# Recognition of a limpet CARD domain by a helical minibinder

An arginine stands beside a patch of leucines on the CARD domain-containing protein of Patella caerulea, setting a long, charged side chain next to an oily surface. A 75-residue minibinder meets this site with its first and third helices.

Target: MAEPLNPGNLLKHVVILTKHSGCLRTTLADQIESVARNLHERFVVKDYQLEDILEKAKSKPEDGVSHLIDIMKRSQEHFDEFIQCLNDMGYTGLVEKLTGMYMY

Starting binder: SLLKRKEEEMIDFFLDAKDKAKSPEEFKKAANEFMAEQKKEIKDPEIWKTIKEAAPILMKILTGELEEKLAEENN

Backbone model:
């Protein structure tokens, strides 16, 4: 019989994203289009979400990252894919902060 | 699973409510009304217990984000 998840486990990715939002905004701002397009290619981000991210990024790249972060809060599975994408793109230090572990 | 689906529904609703809200009170009202409907809809008591306990945590996080957003708009 499976044990029900406690509230902290359900929202873990939301807490992580909120705690590290400043670091995410600073680190990803210069590459926001590349990150968003990679997530789109992985079917993590839908067409309209990509358009919204890029539109916000035109004014201020960090605002594009903030919108991306809000999208990643919606699903633990999307958060997990976001982590994989960042690791594949070479953001291994950032991934370590977000997960508390080294990724290969 | 049904628990993950209900969690995602709550997060989606609360994020949308945060984006539309003009005040923290408006957000909290919308979130509380959603939870009242979920109480009627969720039949599994363990799922309801978990969702009910997660909601105030999420509301606190998103209320803080909304307050920051509103403070920036008033500058």

All structures and binding effects described here are computed, not measured. Each candidate carries substitutions in the binder and is compared with the incumbent, the best design so far.

## The leucine patch and its rim

The first candidate combines I11M and E53V. Binder I11, in helix 1, lies against target L11 and R74, while binder E53, in helix 3, rests on target P7. When both are introduced, the predicted complex is weaker. No reliable pose emerges, so neither substitution can be singled out.

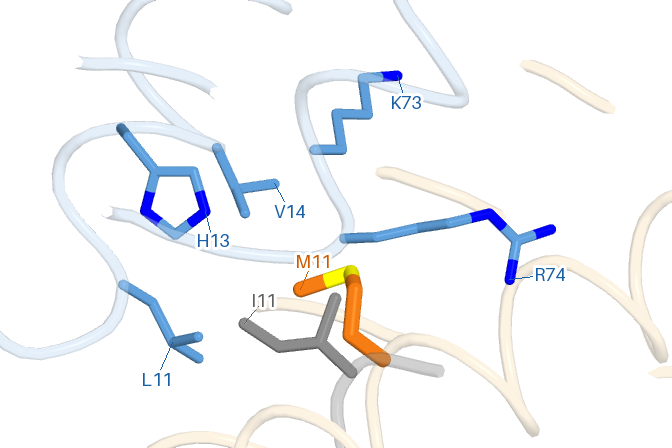
I11M near target L11, V14 and R74, with the old side chain gray, the new one orange and target residues blue. Only one of the repeated predictions is pictured each time, with dashes for its possible hydrogen bonds; the text goes by what most predictions agree on, which may be fewer bonds.

I11Y replaces the same isoleucine, beside target L11 and R74, with an aromatic residue. Looking at this candidate, the computed binding verdict is strongly unfavorable. The pose is again uncertain, but a plausible inference is that the ring needs more room than the site offers.

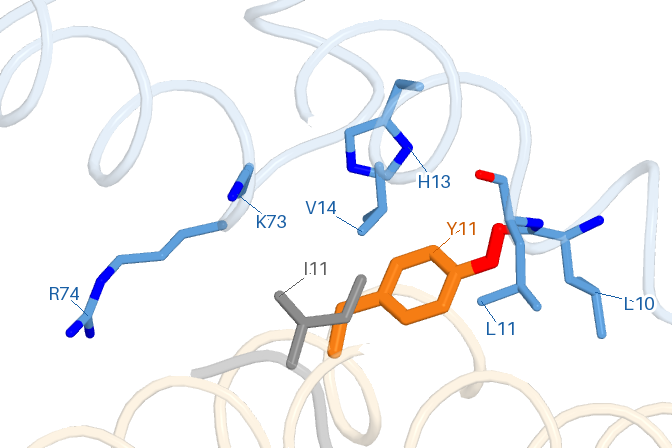
I11Y near target L10, L11, V14 and R74.

L3V shortens a helix 1 leucine that touches target L5 and L10. As a variant of the incumbent, it is predicted to be about as effective a binder. Valine makes no lasting contact, and packing shifts elsewhere, with both gains and losses. The leucine's reach appears dispensable.

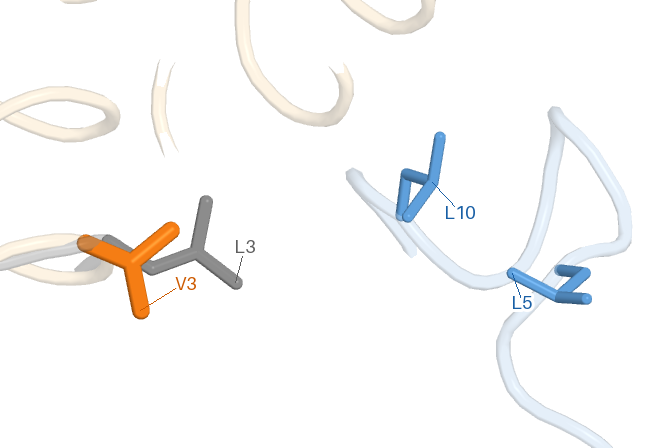
L3V beside target L5 and L10.

I11L moves the branch point of the side chain adjoining target L11 and R74. Provided leucine is present, the binder's grip is expected to hold. It keeps the contact with R74, although both it and binder A54 part from target L11. Retaining isoleucine's volume and hydrophobicity may be enough.

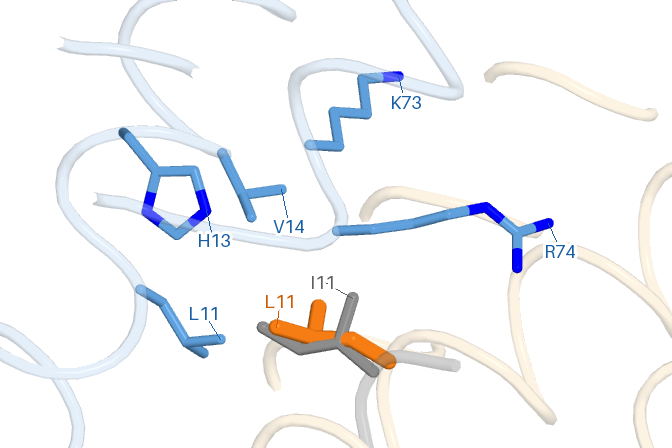
I11L near target L11, V14 and R74.

## The proline and the arginine

E53S removes the charge from the binder glutamate resting on target P7. When it is introduced, the modelled complex is essentially no different in strength. Serine still reaches the proline, while binder I11 loses touch with target R74. Proline offers no charged partner, which may explain the indifference.

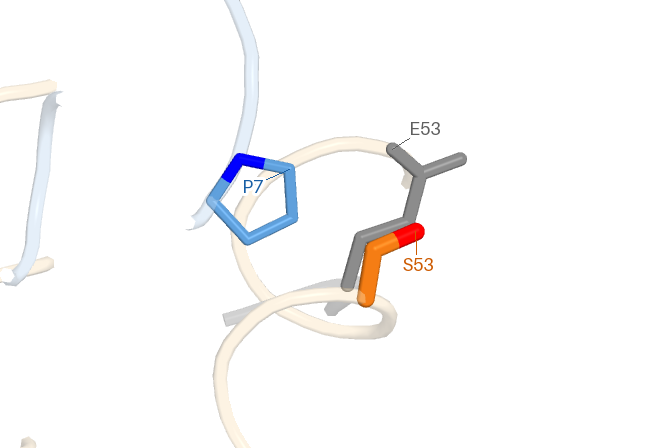
E53S beside target P7.

E53D keeps the charge next to target P7 but shortens the side chain. Here the predicted binding verdict is neutral. Aspartate retains the contact, suggesting that length matters little, and elsewhere binder D16 forms a salt bridge with target R74.

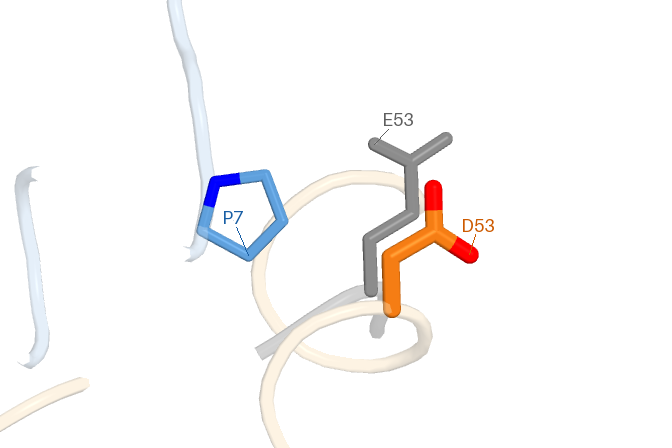
E53D beside target P7.

D12S removes a helix 1 aspartate that forms a salt bridge with target R74. This variant is predicted to be a stronger binder and becomes the incumbent. Serine only grazes R74, but binder L15 now lies against the arginine and binder D16 takes over the bridge. A small neutral residue may let R74 settle between these partners. The D16 bridge alone is an unlikely explanation, since it also appears with E53D.

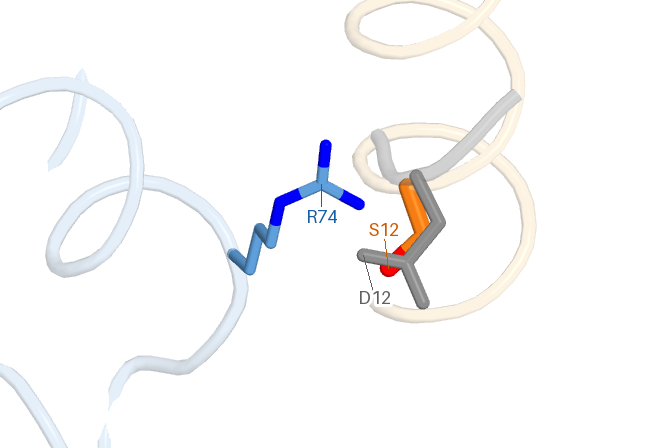
D12S beside target R74.

## The face of helix 3

L58M puts a flexible chain in place of a binder leucine that contacts target L11. With methionine present, the binder's hold is expected to loosen. The new residue touches both L11 and V14 of the target, so lost contact does not explain the result. Ordering a flexible side chain may cost more than its added reach returns.

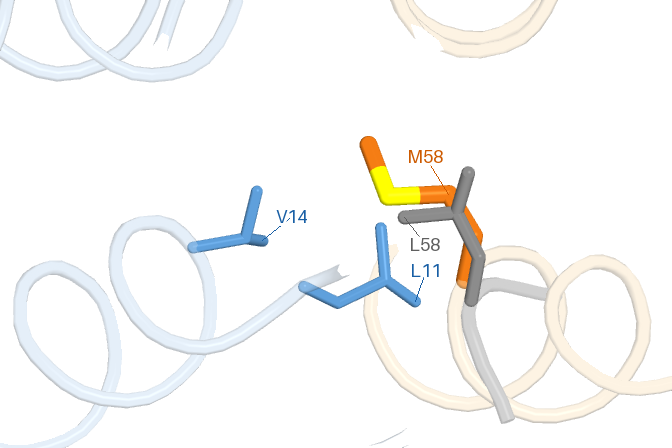
L58M beside target L11 and V14.

T50I replaces a binder threonine adjoining target L10 with a larger hydrophobe. When it is introduced, the computed complex is about as tight as before. Isoleucine merely brushes target L5, P7 and L10, and probably buries too little surface to matter.

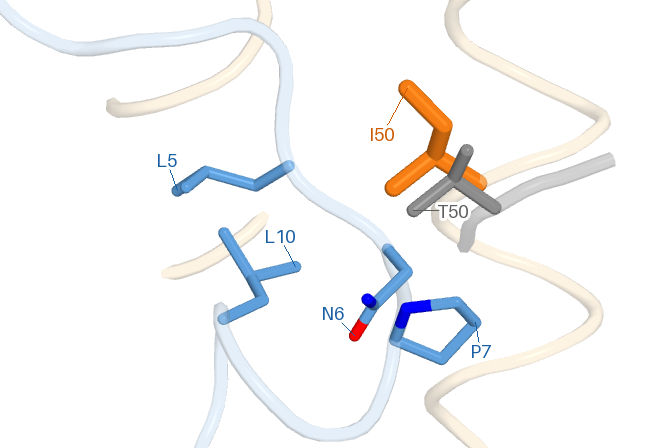
T50I near target L5, N6, P7 and L10.

## Along helix 1

K4R and K18R arrive together. Binder K4 skims target Q76, and binder K18 forms a salt bridge with target D70. Looking at the pair, the predicted verdict is favorable, and both are carried forward. R4 lightly touches target L10 and Q76, while R18 keeps the bridge but approaches the like charge of target K73. Binder S12 gains a hydrogen bond to target R74, and binder E65 no longer sits near the like charge of D70. These adjustments may help, but neither substitution can take the credit alone.

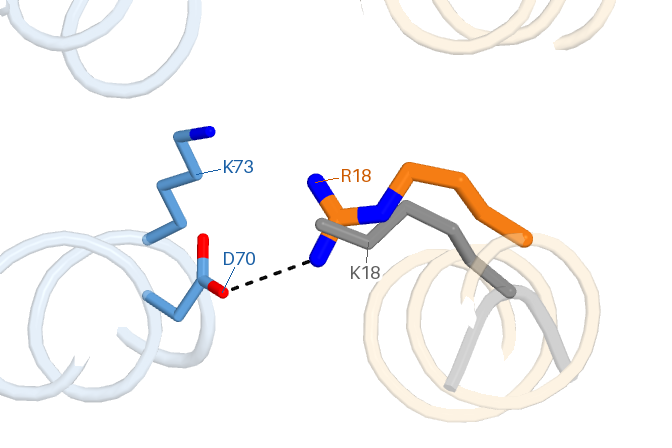
K18R beside target D70 and K73.

E7A trims a binder glutamate lying against target L10. As a variant of the incumbent, it is predicted to be a far stronger binder, and it is retained. Alanine preserves the contact, and binder E8 gains a hydrogen bond to the backbone of target Q76. A methyl group probably lets the helix sit snugly against the leucine, without the cost of stripping water from a carboxylate.

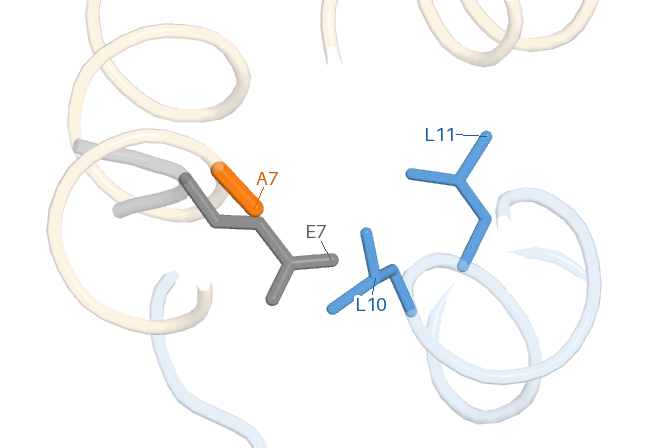
E7A beside target L10 and L11.

R18L removes the binder arginine that pairs with target D70 and lies near K73. With leucine present, the grip is expected to hold. The new side chain finds no steady partner on the target. Losing an attraction and a repulsion together may leave the balance unchanged.

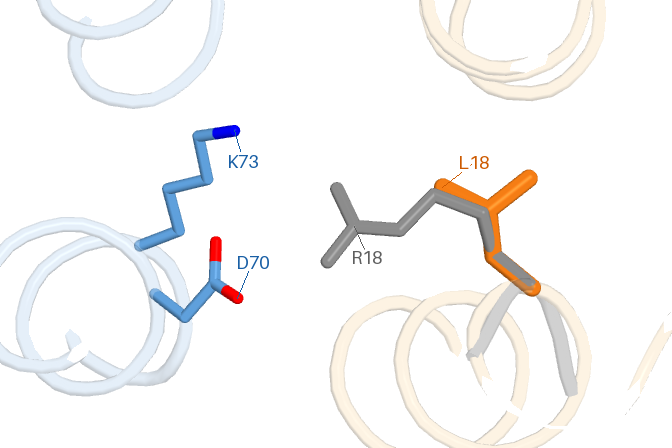
R18L near target D70 and K73.

## The edges of the site

E53D is now tested in the updated incumbent, where the binder's glutamate still rests on target P7. When it is introduced, the predicted affinity is much the same. Aspartate again keeps the proline contact, so the tolerance carries over to this background.

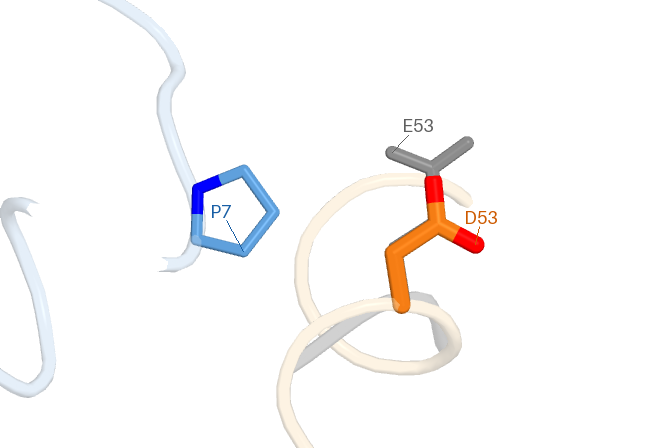
E53D beside target P7.

E8D shortens the binder glutamate that touches target S75 and hydrogen-bonds to the backbone of Q76. The computed binding verdict is neutral. Aspartate keeps the S75 contact but loses the bond. Binder R4 now bonds to Q76 and binder T50 touches target L10, which may compensate.

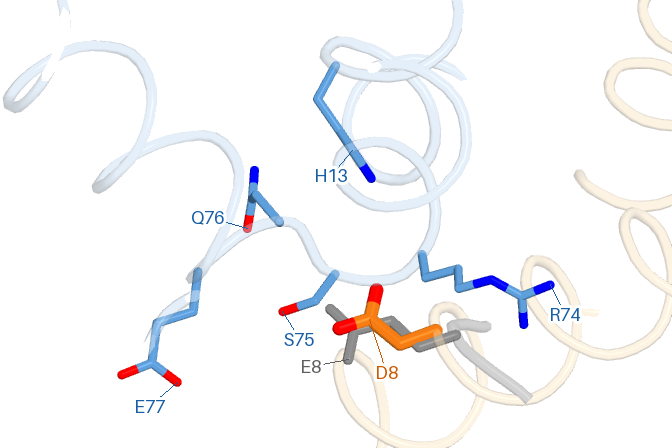
E8D near target R74, S75, Q76 and E77.

## Around target L10 and R74

L3M and I11M form the next candidate. Binder L3 contacts target L5 and L10, and binder I11 now sits against target L11 and V14. This variant is predicted to be a far weaker binder. M3 keeps only L5, while M11 leaves L11 and lies against V14 and R74. Binder E8 trades its bond to the Q76 backbone for one to S75. Reduced packing against the target's leucines is a likely cause, although the two methionines cannot be judged separately.

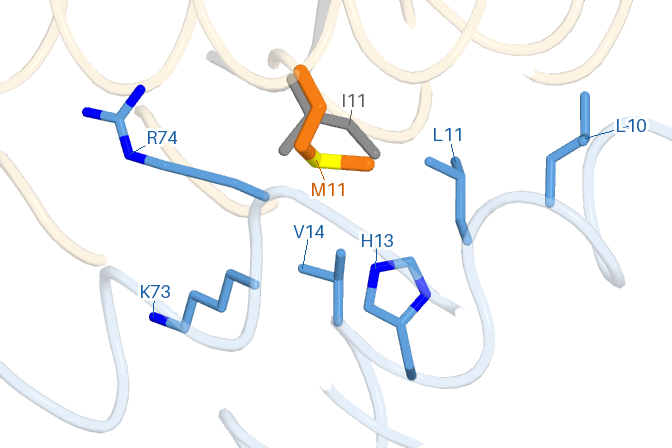
I11M near target L10, L11, V14 and R74.

A7Q places a long, uncharged polar chain where the binder's alanine meets target L10. With glutamine present, the hold is expected to loosen greatly. It still touches L10 and even hydrogen-bonds to its backbone, but binder E8 loses its bond to target Q76. Since glutamate and glutamine both fare much worse than alanine, bulk or polarity seems more important than charge alone.

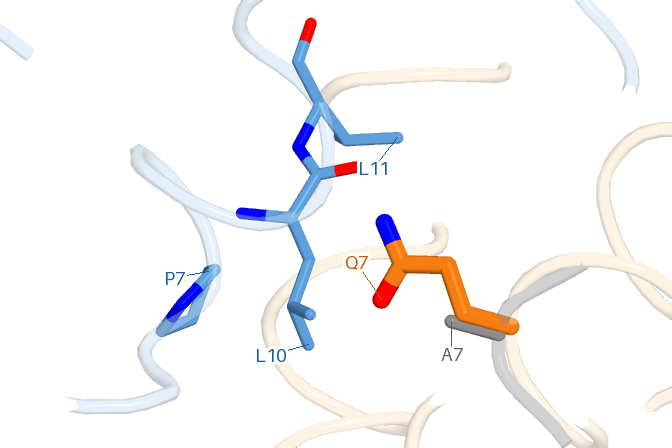
A7Q beside target P7, L10 and L11.

S12W and R18Y bring in two aromatic residues. Binder S12 grazes target R74, while binder R18 pairs with target D70 near K73. When both are introduced, the modelled complex is far weaker. Tryptophan leans on R74, tyrosine makes no stable contact, and the bond from binder E8 to target Q76 disappears. Crowding at R74 is plausible, given that R18L gives up the D70 bridge without penalty, but neither ring is tested alone.

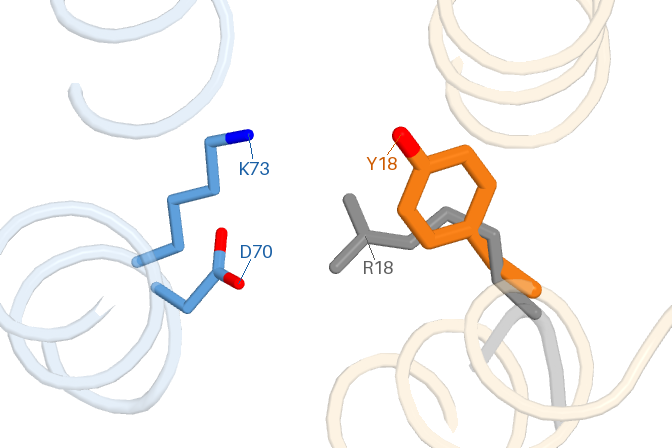
R18Y near target D70 and K73.

## The proline rim and the central patch

T50V exchanges a hydroxyl for a methyl on the binder threonine, which now contacts target N6 and P7. Looking at this substitution, the predicted verdict is neutral. The similarly shaped valine keeps the same partners, suggesting that the hydroxyl contributes little.

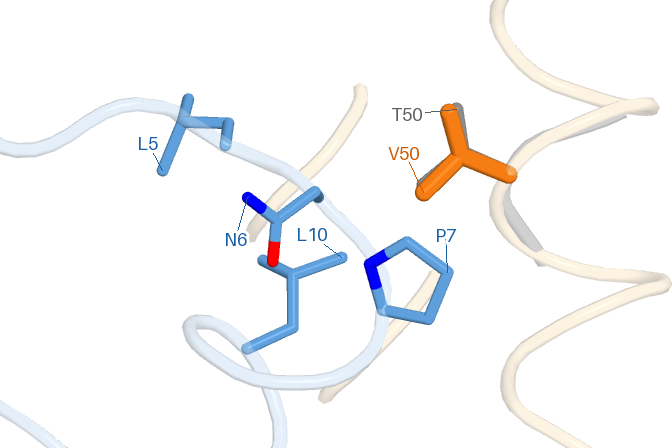
T50V near target L5, N6, P7 and L10.

I11R puts a long, charged chain where the binder's isoleucine meets target L11 and V14. This variant is predicted to be a weaker binder. Arginine touches target L11, H13 and R74 and hydrogen-bonds to the backbones of L10 and R74, but the V14 contact and binder E8's bond to Q76 are lost. The new bonds probably cannot repay fitting so long and polar a residue into a space suited to a compact hydrophobe.

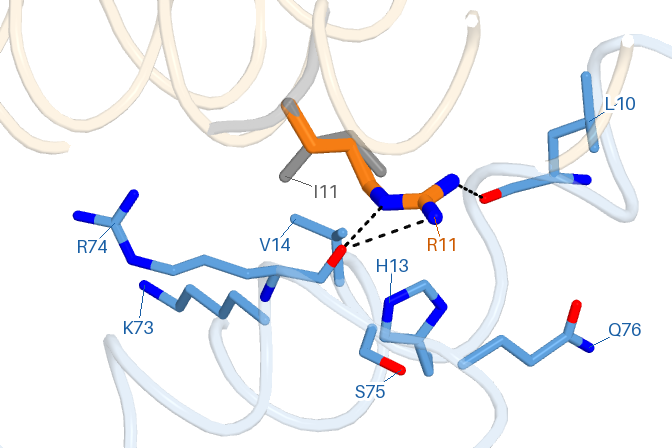
I11R near target L10, H13, V14, R74 and Q76.

## The assembled interface

The best design overall carries K4R, E7A, D12S and K18R. It is predicted to bind far better than the starting design, and its interface is modelled with confidence.

Final binder: SLLRRKAEEMISFFLDARDKAKSPEEFKKAANEFMAEQKKEIKDPEIWKTIKEAAPILMKILTGELEEKLAEENN

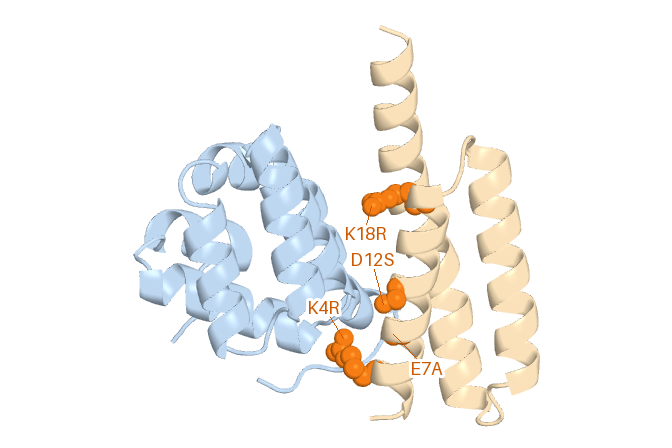
The final complex, with the target pale blue, the binder pale orange and side chains that differ from the start as orange spheres.

The predictions favor compact hydrophobic residues against target L10, L11 and V14: alanine at binder position 7, isoleucine or leucine at 11, and leucine over methionine at 58. Binder A54 and I57 complete the packing around target L11, though neither is varied.

Beside target R74, they favor a small serine at binder position 12, with L15 supplying packing and D16 the salt bridge. Binder E8 reaches the target's Q76 backbone, though aspartate serves about equally well. Arginines at binder positions 4 and 18 are favored as a pair, yet the bridge to target D70 appears optional. At the rim, the binder tolerates valine at 3, valine or isoleucine at 50, and serine or aspartate at 53.

The models argue against long polar chains at binder position 7 and against tyrosine or arginine at 11. Methionine at 11 and tryptophan at 12 are also suspect, though each appears only alongside another substitution. Across this site, predicted affinity seems to depend more on a close fit than on an extra hydrogen bond or salt bridge.